# Shaping a minibinder against a RelE/ParE toxin

The target is a type II toxin-antitoxin RelE/ParE family toxin from Actinomycetes, or possibly one domain of it.

Target sequence: MPPQYLSASTGGGSLTSRRWRFYKTRNDKDVVREDLKSLGAGARAAILEAMKRVVRQEHMPYEQESVGNGLFAVRVFFADCTYRLLYSPVGSHDQVLLALHVINKKDRKLPKAAKDLAIERLKDWTVRD

Starting binder, 94 residues: DEEEEFIRIHRQFNQFFARVNANAIDYDEEELEFKPKSSSSSDRKRFRLPNEFFREFRRILRKYRGDPRRRRRALRKLFKKGMKRRAKIQAAQQ

Co-folded model of the target and the binder:
Amino acid sequence: MPPQYLSASTGGGSLTSRRWRFYKTRNDKDVVREDLKSLGAGARAAILEAMKRVVRQEHMPYEQESVGNGLFAVRVFFADCTYRLLYSPVGSHDQVLLALHVINKKDRKLPKAAKDLAIERLKDWTVRD
Amino acid sequence: DEEEEFIRIHRQFNQFFARVNANAIDYDEEELEFKPKSSSSSDRKRFRLPNEFFREFRRILRKYRGDPRRRRRALRKLFKKGMKRRAKIQAAQQ
């Protein structure tokens, strides 16, 4: 009999069943949600709705981008700013989109420091999983 | 510039869409999970733009590829309908 890679839980088992998770520190601090809460209500709502479209694979052109190193961004144009939610697909079949960092920049380029922070968080998550 | 045109459209759409979903800032993780069939009763209690709105938005982008003048006109009509629907629902909730 082939080994079972997924539990029978309600949260997994389907290649079409994807969900978001938010990175939390080892002290269980919800740093990504706090970043979202620090934004204005309009920008936060736009980002959350874009995340829903991305997890459904119904995103608009230029809304999702690859930023290298296995990282992706949900890119939201709101007011005079560009917001990026950095994430990585994780889990046995990439069924979890792990939100790692939220930034707000007018610059087109993703800052190296923001990318490095997301990479560090992904490594931390991977070691603890 | 094609990217700049889409950025303007994204900004307009996101600004409008965010206004109608401002109450959604306290999601739990289950609300962000994709489910093949949607039947949540919580969706009935809060205003959301229907999936038809986003589908029509995408249809306009495809139909008027290369015709920015007609595309802008069609998008104005779509957003006006959305504004009317939002105002009607907000009035009913008061």

The binder's first helix lies across target M60 to E63 and the strand around F77. Two binder strands reach target L48 and V55, while the second helix rests on target R53 and M60. All structures and effects on binding here are computed, not measured. Each step makes one or more swaps in the reference, the best design so far.

## 1. What does F17M+A22G+F34Y do?

It is predicted to be tolerated, without gain, so the reference stays. In the first helix, M17 loses the contact F17 had with target E49; loop position 22 has no steady partner either way. The pose shifts, and strand residue Y34 keeps target V55 while adding R56 and a backbone hydrogen bond to R18. Gains and losses may cancel.

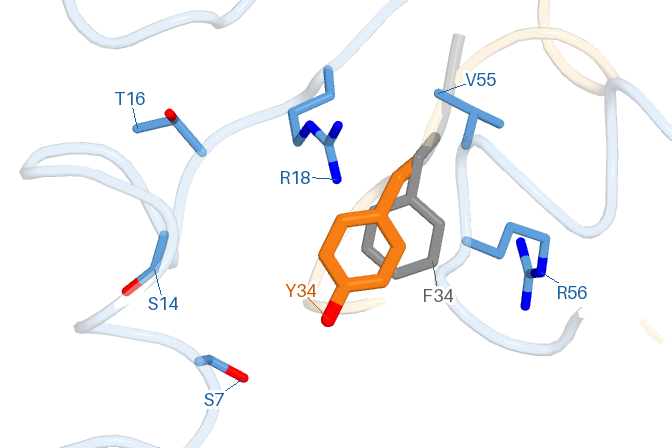
Binder F34Y near target R18, V55 and R56, with the old side chain gray, the new one orange and target residues blue. The close-ups each come from a single predicted structure, whose polar contacts are dashed; the discussion ignores those that don't recur across predictions.

## 2. How does A18D+F34R+F57L fare?

It comes out behind in the prediction, with no reliable placement. Binder A18, F34 and F57 rested on target F78, V55 and M60. Charging two of these nonpolar contacts and shrinking the third plausibly weakens the packing.

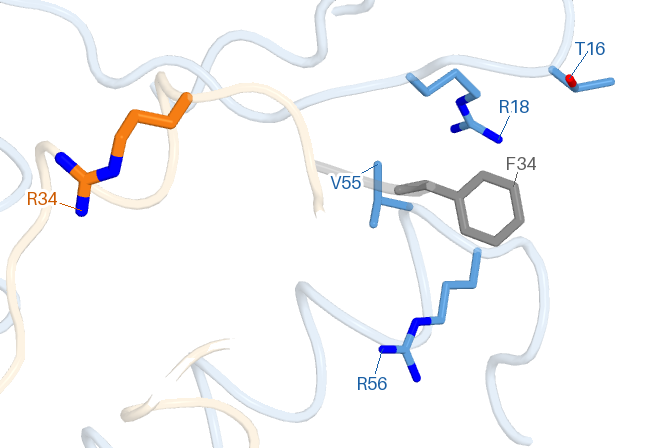
F34R near target V55 and R56, with the variant laid onto the earlier pose.

## 3. What about A18K+Y27R+E31D?

The calculation strongly disfavors it and cannot settle on a pose. Binder A18 and strand residue Y27 lay against target F78 and L48, greasy partners that probably suit charges poorly. Loop residue E31 only grazed target K52.

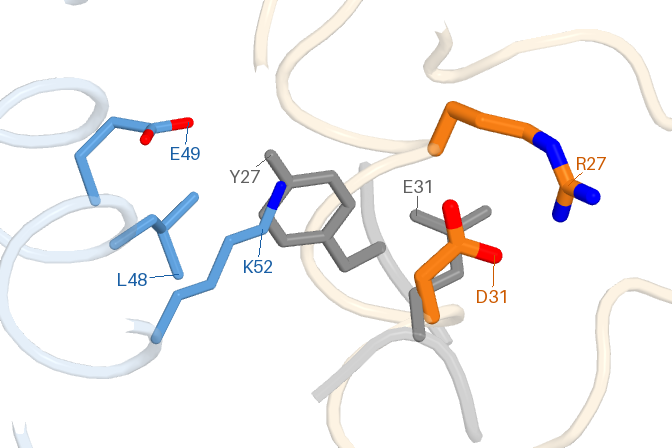
Y27R and E31D near target L48, E49 and K52.

## 4. What happens with N14Y in the first helix?

This swap is predicted to be very damaging, and the pose becomes uncertain. N14 sat against target A46 and hydrogen-bonded to the F77 backbone. A tyrosine ring is likely too bulky to do the amide's job there.

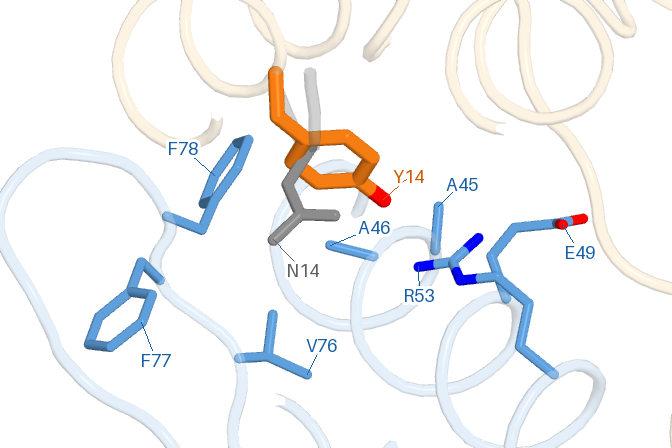
N14Y among target A46, F77 and F78.

## 5. Where does E3L+N21L+E29N land?

Far behind in the prediction, without a dependable pose. Binder E3 touched target Y62 and formed a salt bridge with R75, which leucine cannot make. N21 had no steady partner and E29 only brushed target R33, but the three effects cannot be separated.

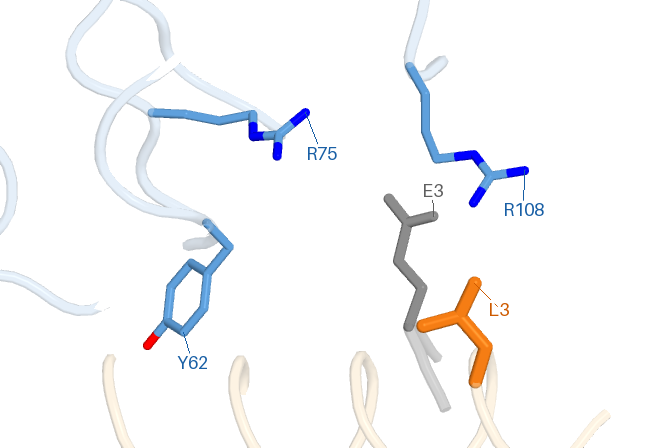
E3L near target Y62, R75 and R108.

## 6. How does I7V+A22L+D28N compare?

It is heavily disfavored by the calculation, which leaves its placement unresolved. Binder I7, in the first helix, leaned on target F77, and the shorter valine may cover that ring less well. Neither A22 nor D28 had a steady contact to lose.

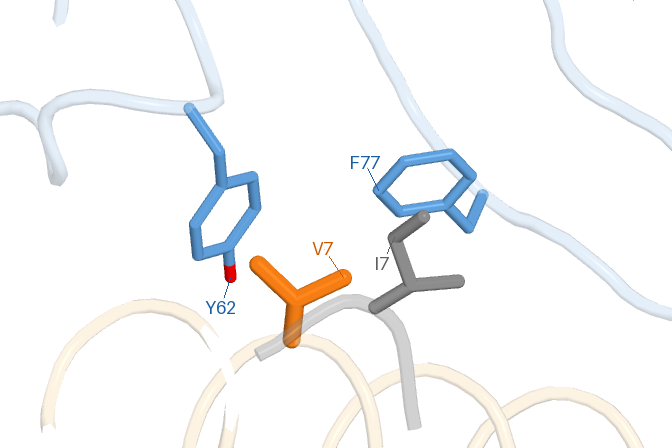
I7V beside target Y62 and F77.

## 7. What follows from E4Y near the binder's N-terminus?

The design falls far behind in the prediction, and no trustworthy pose emerges. E4 paired with the positive charge of target R108. Neutral tyrosine cannot form that salt bridge, which may have helped hold the starting arrangement.

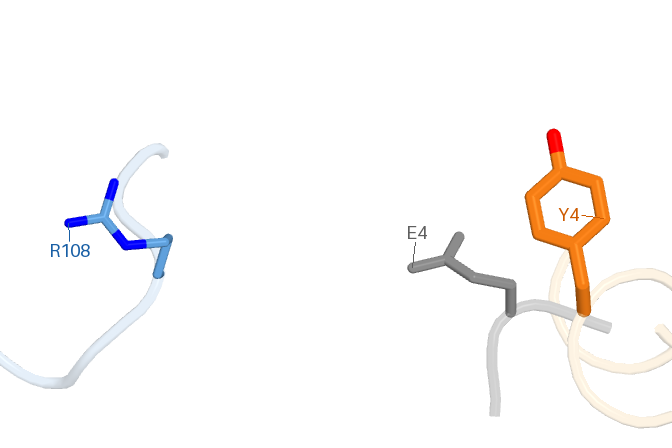
E4Y beside target R108.

## 8. What does F6I+Q15T+E29N bring?

It comes out far ahead in the prediction and becomes the reference. The pose shifts: I6 keeps target Y62 but gives up P61. Where Q15 only grazed target F78, T15 packs against F78 and A79 and hydrogen-bonds to the A79 backbone. N29 still just brushes target R33.

Binder I7 and H10 now engage target Y62, and R11 bonds to T82. The salt bridges of binder E3 and E4 vanish, so the new pose does without them. Shorter, branched side chains may seat the helix better, though no single swap can be credited.

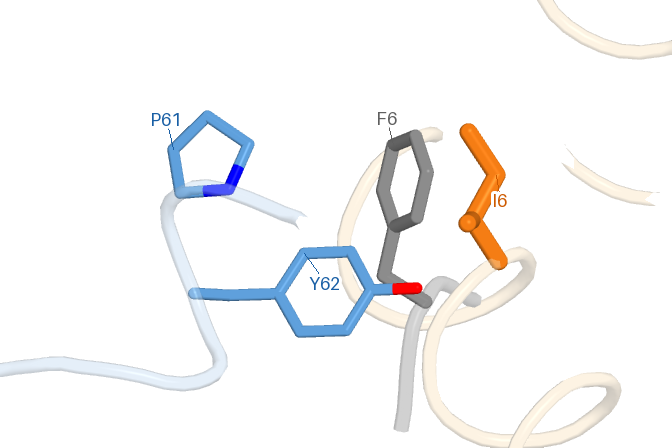
F6I beside target P61 and Y62.

## 9. What does A22G do on its own?

The calculation strongly disfavors it. In the current pose, the methyl group of A22 rests on target A41, whereas glycine only skims A41 and A45. Lost packing and a looser loop could explain this. In step 1, where the same swap was part of a tolerated set, A22 had no such contact to lose.

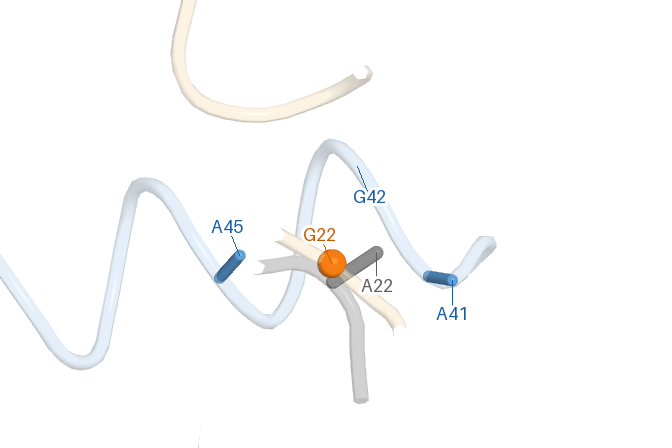
A22G near target A41, G42 and A45.

## 10. How about I6K+I7L+F34L?

The set is predicted to be very damaging and cannot be placed reliably. Binder I6 and I7 covered target Y62, with I7 also on F77, while F34 nestled among target W20, L48, M51 and K52. Added charge, altered branching and a missing ring could each disturb this hydrophobic fit.

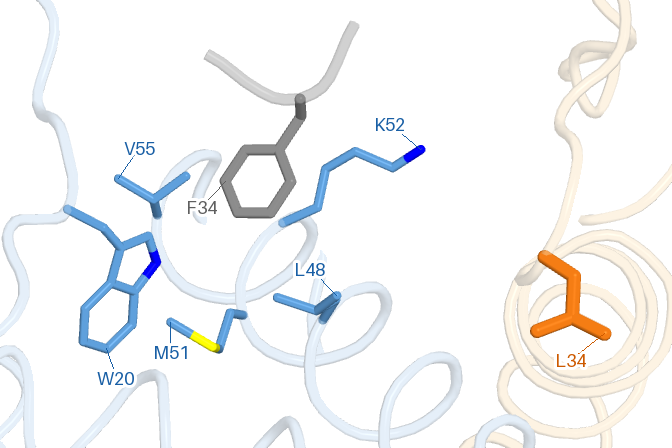
F34L among target W20, L48, M51 and K52, with the variant laid onto the earlier pose.

## 11. What comes of H10R+A18V+N29T?

It trails far behind in the prediction, its pose in doubt. Binder H10 hydrogen-bonded to target Y62 and lay against E63, a fit that long, flexible arginine may not reproduce. Valine could crowd target A46, where A18 sat; N29 made little contact.

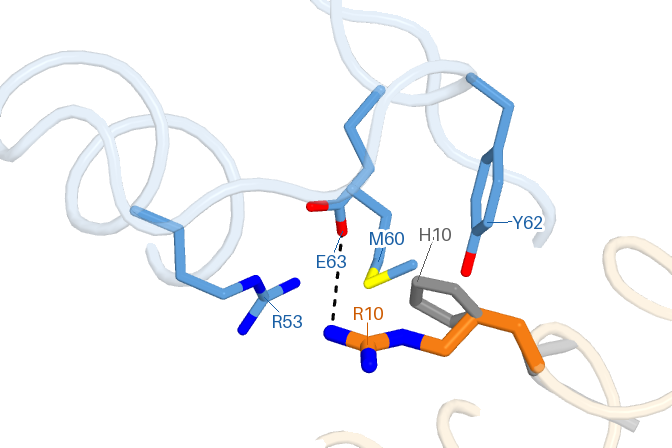
H10R near target M60, Y62 and E63.

## 12. What is the effect of L32G in the second strand?

It is predicted to be advantageous and becomes the reference. L32 packed against target W20 and F22, while glycine merely brushes R19. Binder Y27, however, leaves target R44 and L48 to lie on W20 and bond to its backbone, and binder D26 gains a salt bridge with R44. Removing the leucine seems to make room for a better partner.

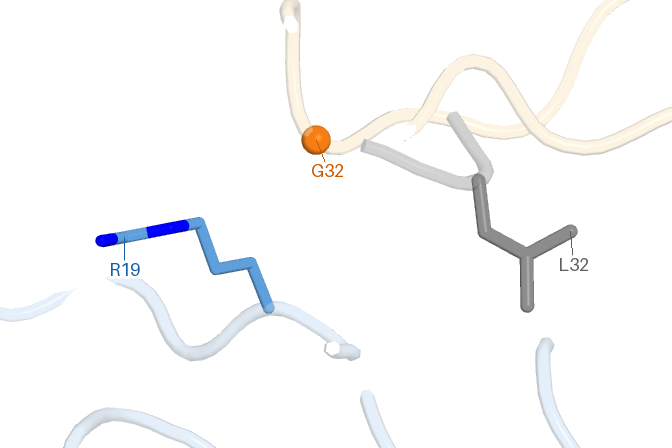
L32G near target R19, with the old binder laid onto the new pose.

## 13. Where does T15Q+N29D+F54Y leave us?

About level in the prediction, so the reference stands. Q15 bonds to the target backbone at F77 and A79, and second-helix Y54 adds a hydrogen bond to target R53, on which F54 only packed. But D29 sits near the like charge of target D30, and binder I6 and I7 lose target Y62 and F77, respectively. The trade appears even.

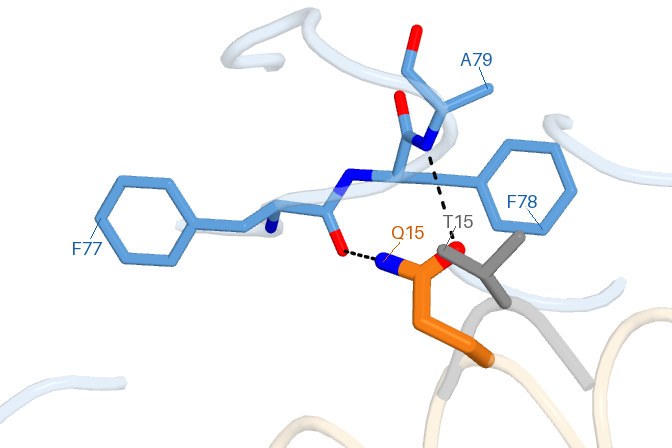
T15Q beside target F77, F78 and A79.

## 14. What does F34Y do by itself?

The calculation disfavors it. Y34 gains a hydrogen bond to target E49 but loses W20 and M51, and binder I25 loses its packing on target L48 and E49. The hydroxyl may draw the ring out of its hydrophobic site, one it did not occupy in the pose of step 1.

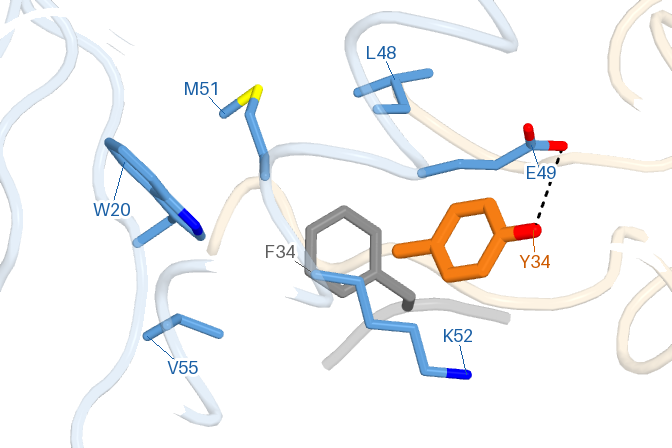
F34Y among target W20, L48, E49 and M51.

## 15. How does A22F+I25E+P50D turn out?

It is predicted to be severely damaging, with no convincing pose. Binder I25, in the first strand, lay on target A45, L48 and E49, and second-helix P50 also touched E49. Two new acids near that glutamate would probably be repelled, and F22 may crowd target A41.

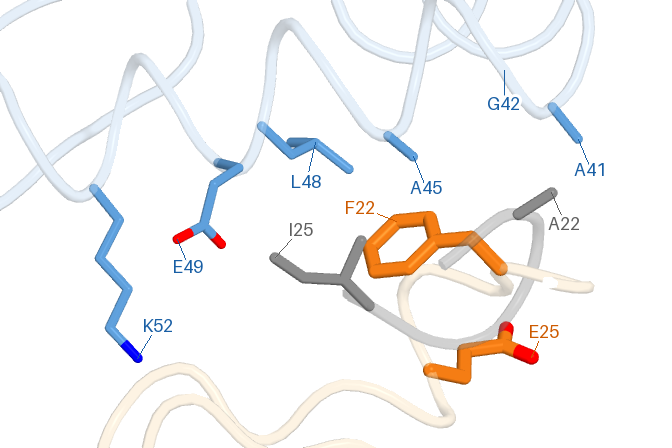
A22F and I25E near target A41, A45, L48 and E49.

## 16. What should we expect from A18G+F54Y+K88R?

It comes out ahead in the prediction and becomes the reference. A18 pressed on target A45, A46 and F78, which glycine only skims. Y54 packs on target R53 as F54 did, and position 88, in the third helix, still has no steady contact. Binder N14 gains a hydrogen bond to target R53, and N29 one to the F22 backbone. Glycine may let the helix settle, but its share is not isolated.

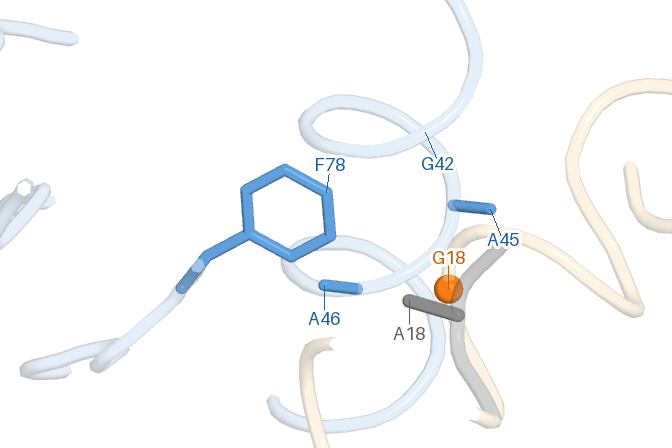
A18G facing target G42, A45, A46 and F78.

## 17. What does G18A+N21D+R55M change?

The design drops far behind in the prediction. A18 regains its packing, yet the hydrogen bonds from binder H10 to target E63 and from N14 to R53 disappear. D21 loses the bond N21 made to target E49, plausibly through repulsion. M55 escapes the like charge of target R56 but forfeits a salt bridge with E58.

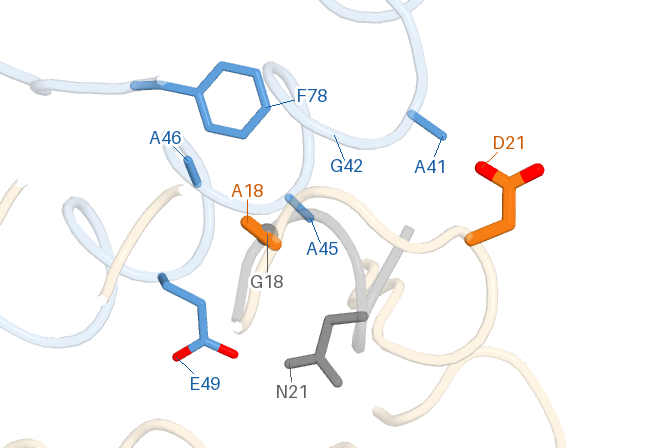
G18A and N21D near target A45, A46, E49 and F78.

## 18. And Y27E in the first strand?

It is strongly disfavored by the calculation. Y27 lay on target W20 and F22 and bonded to the W20 backbone. Glutamate instead touches target K37 and pairs with R44, while binder H10, N14 and N21 each lose a hydrogen bond. A salt bridge seems a poor substitute for this aromatic anchor.

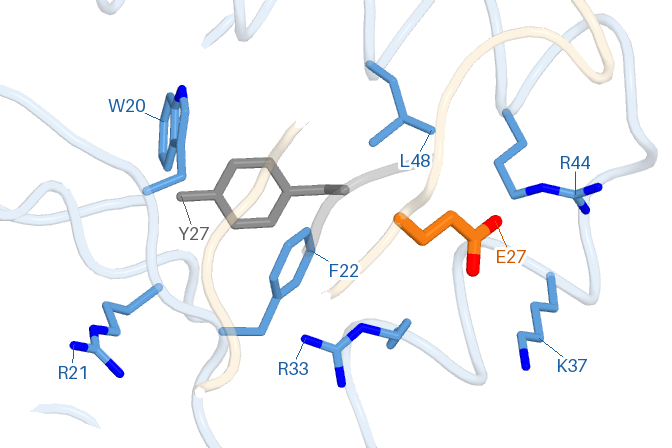
Y27E near target W20, F22, K37 and R44.

## 19. How does R11K+G18E+A22T perform?

It is predicted to be highly damaging. Binder R11 packed on target F77 and F78 and bonded to T82 and the backbone of A79 and C81. Lysine, lacking the branched guanidinium group, keeps only F77. E18 meets the like charge of target E49, and T22 loses target A41. All three may contribute.

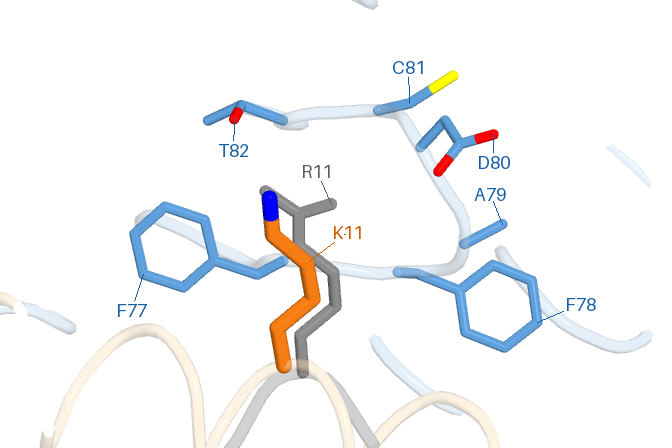
R11K beside target F77, F78, A79, C81 and T82.

## What does this target want?

The best design is that of step 16, carrying F6I+Q15T+A18G+E29N+L32G+F54Y+K88R. It comes out far ahead of the start in the prediction, with a confidently modelled interface.

Final sequence: DEEEEIIRIHRQFNTFFGRVNANAIDYDNEEGEFKPKSSSSSDRKRFRLPNEFYREFRRILRKYRGDPRRRRRALRKLFKKGMKRRARIQAAQQ

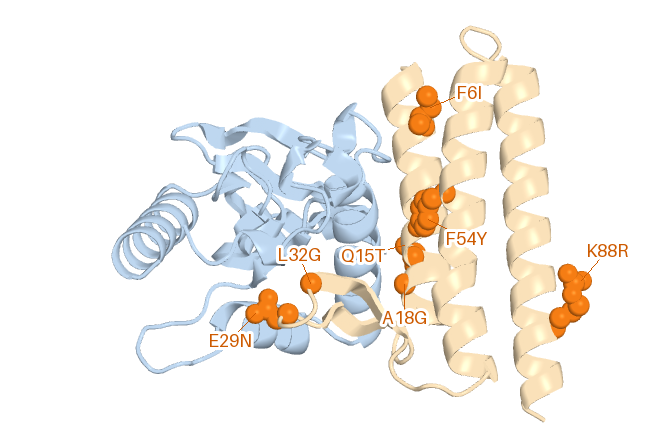
The final complex, with the target pale blue, the binder pale orange and side chains that differ from the start as orange spheres.

Along the binder's first helix, the predictions favor hydrophobic I6 and I7 on target Y62, with I7 also reaching F77. Beside them, H10, R11, N14 and T15 supply hydrogen bonds to target R53, Y62, E63 and the stretch from F77 to T82. Small residues suit binder positions 18 and 22, though 22 appears to need its methyl group.

In the strands, they favor nonpolar I25 on target L48, acidic D26 beside R33 and R44, aromatic Y27 on W20 and F22 with G32 leaving room, and phenylalanine at 34 against W20 and M51. On the second helix, a ring at 54 rests on target R53.

Single swaps argue against tyrosine at binder 14 or 34, glycine at 22 and glutamate at 27. Less certainly, because the swaps came in groups, the predictions also advise against replacing binder H10 or R11, charging the hydrophobic contacts, or placing acids near target E49.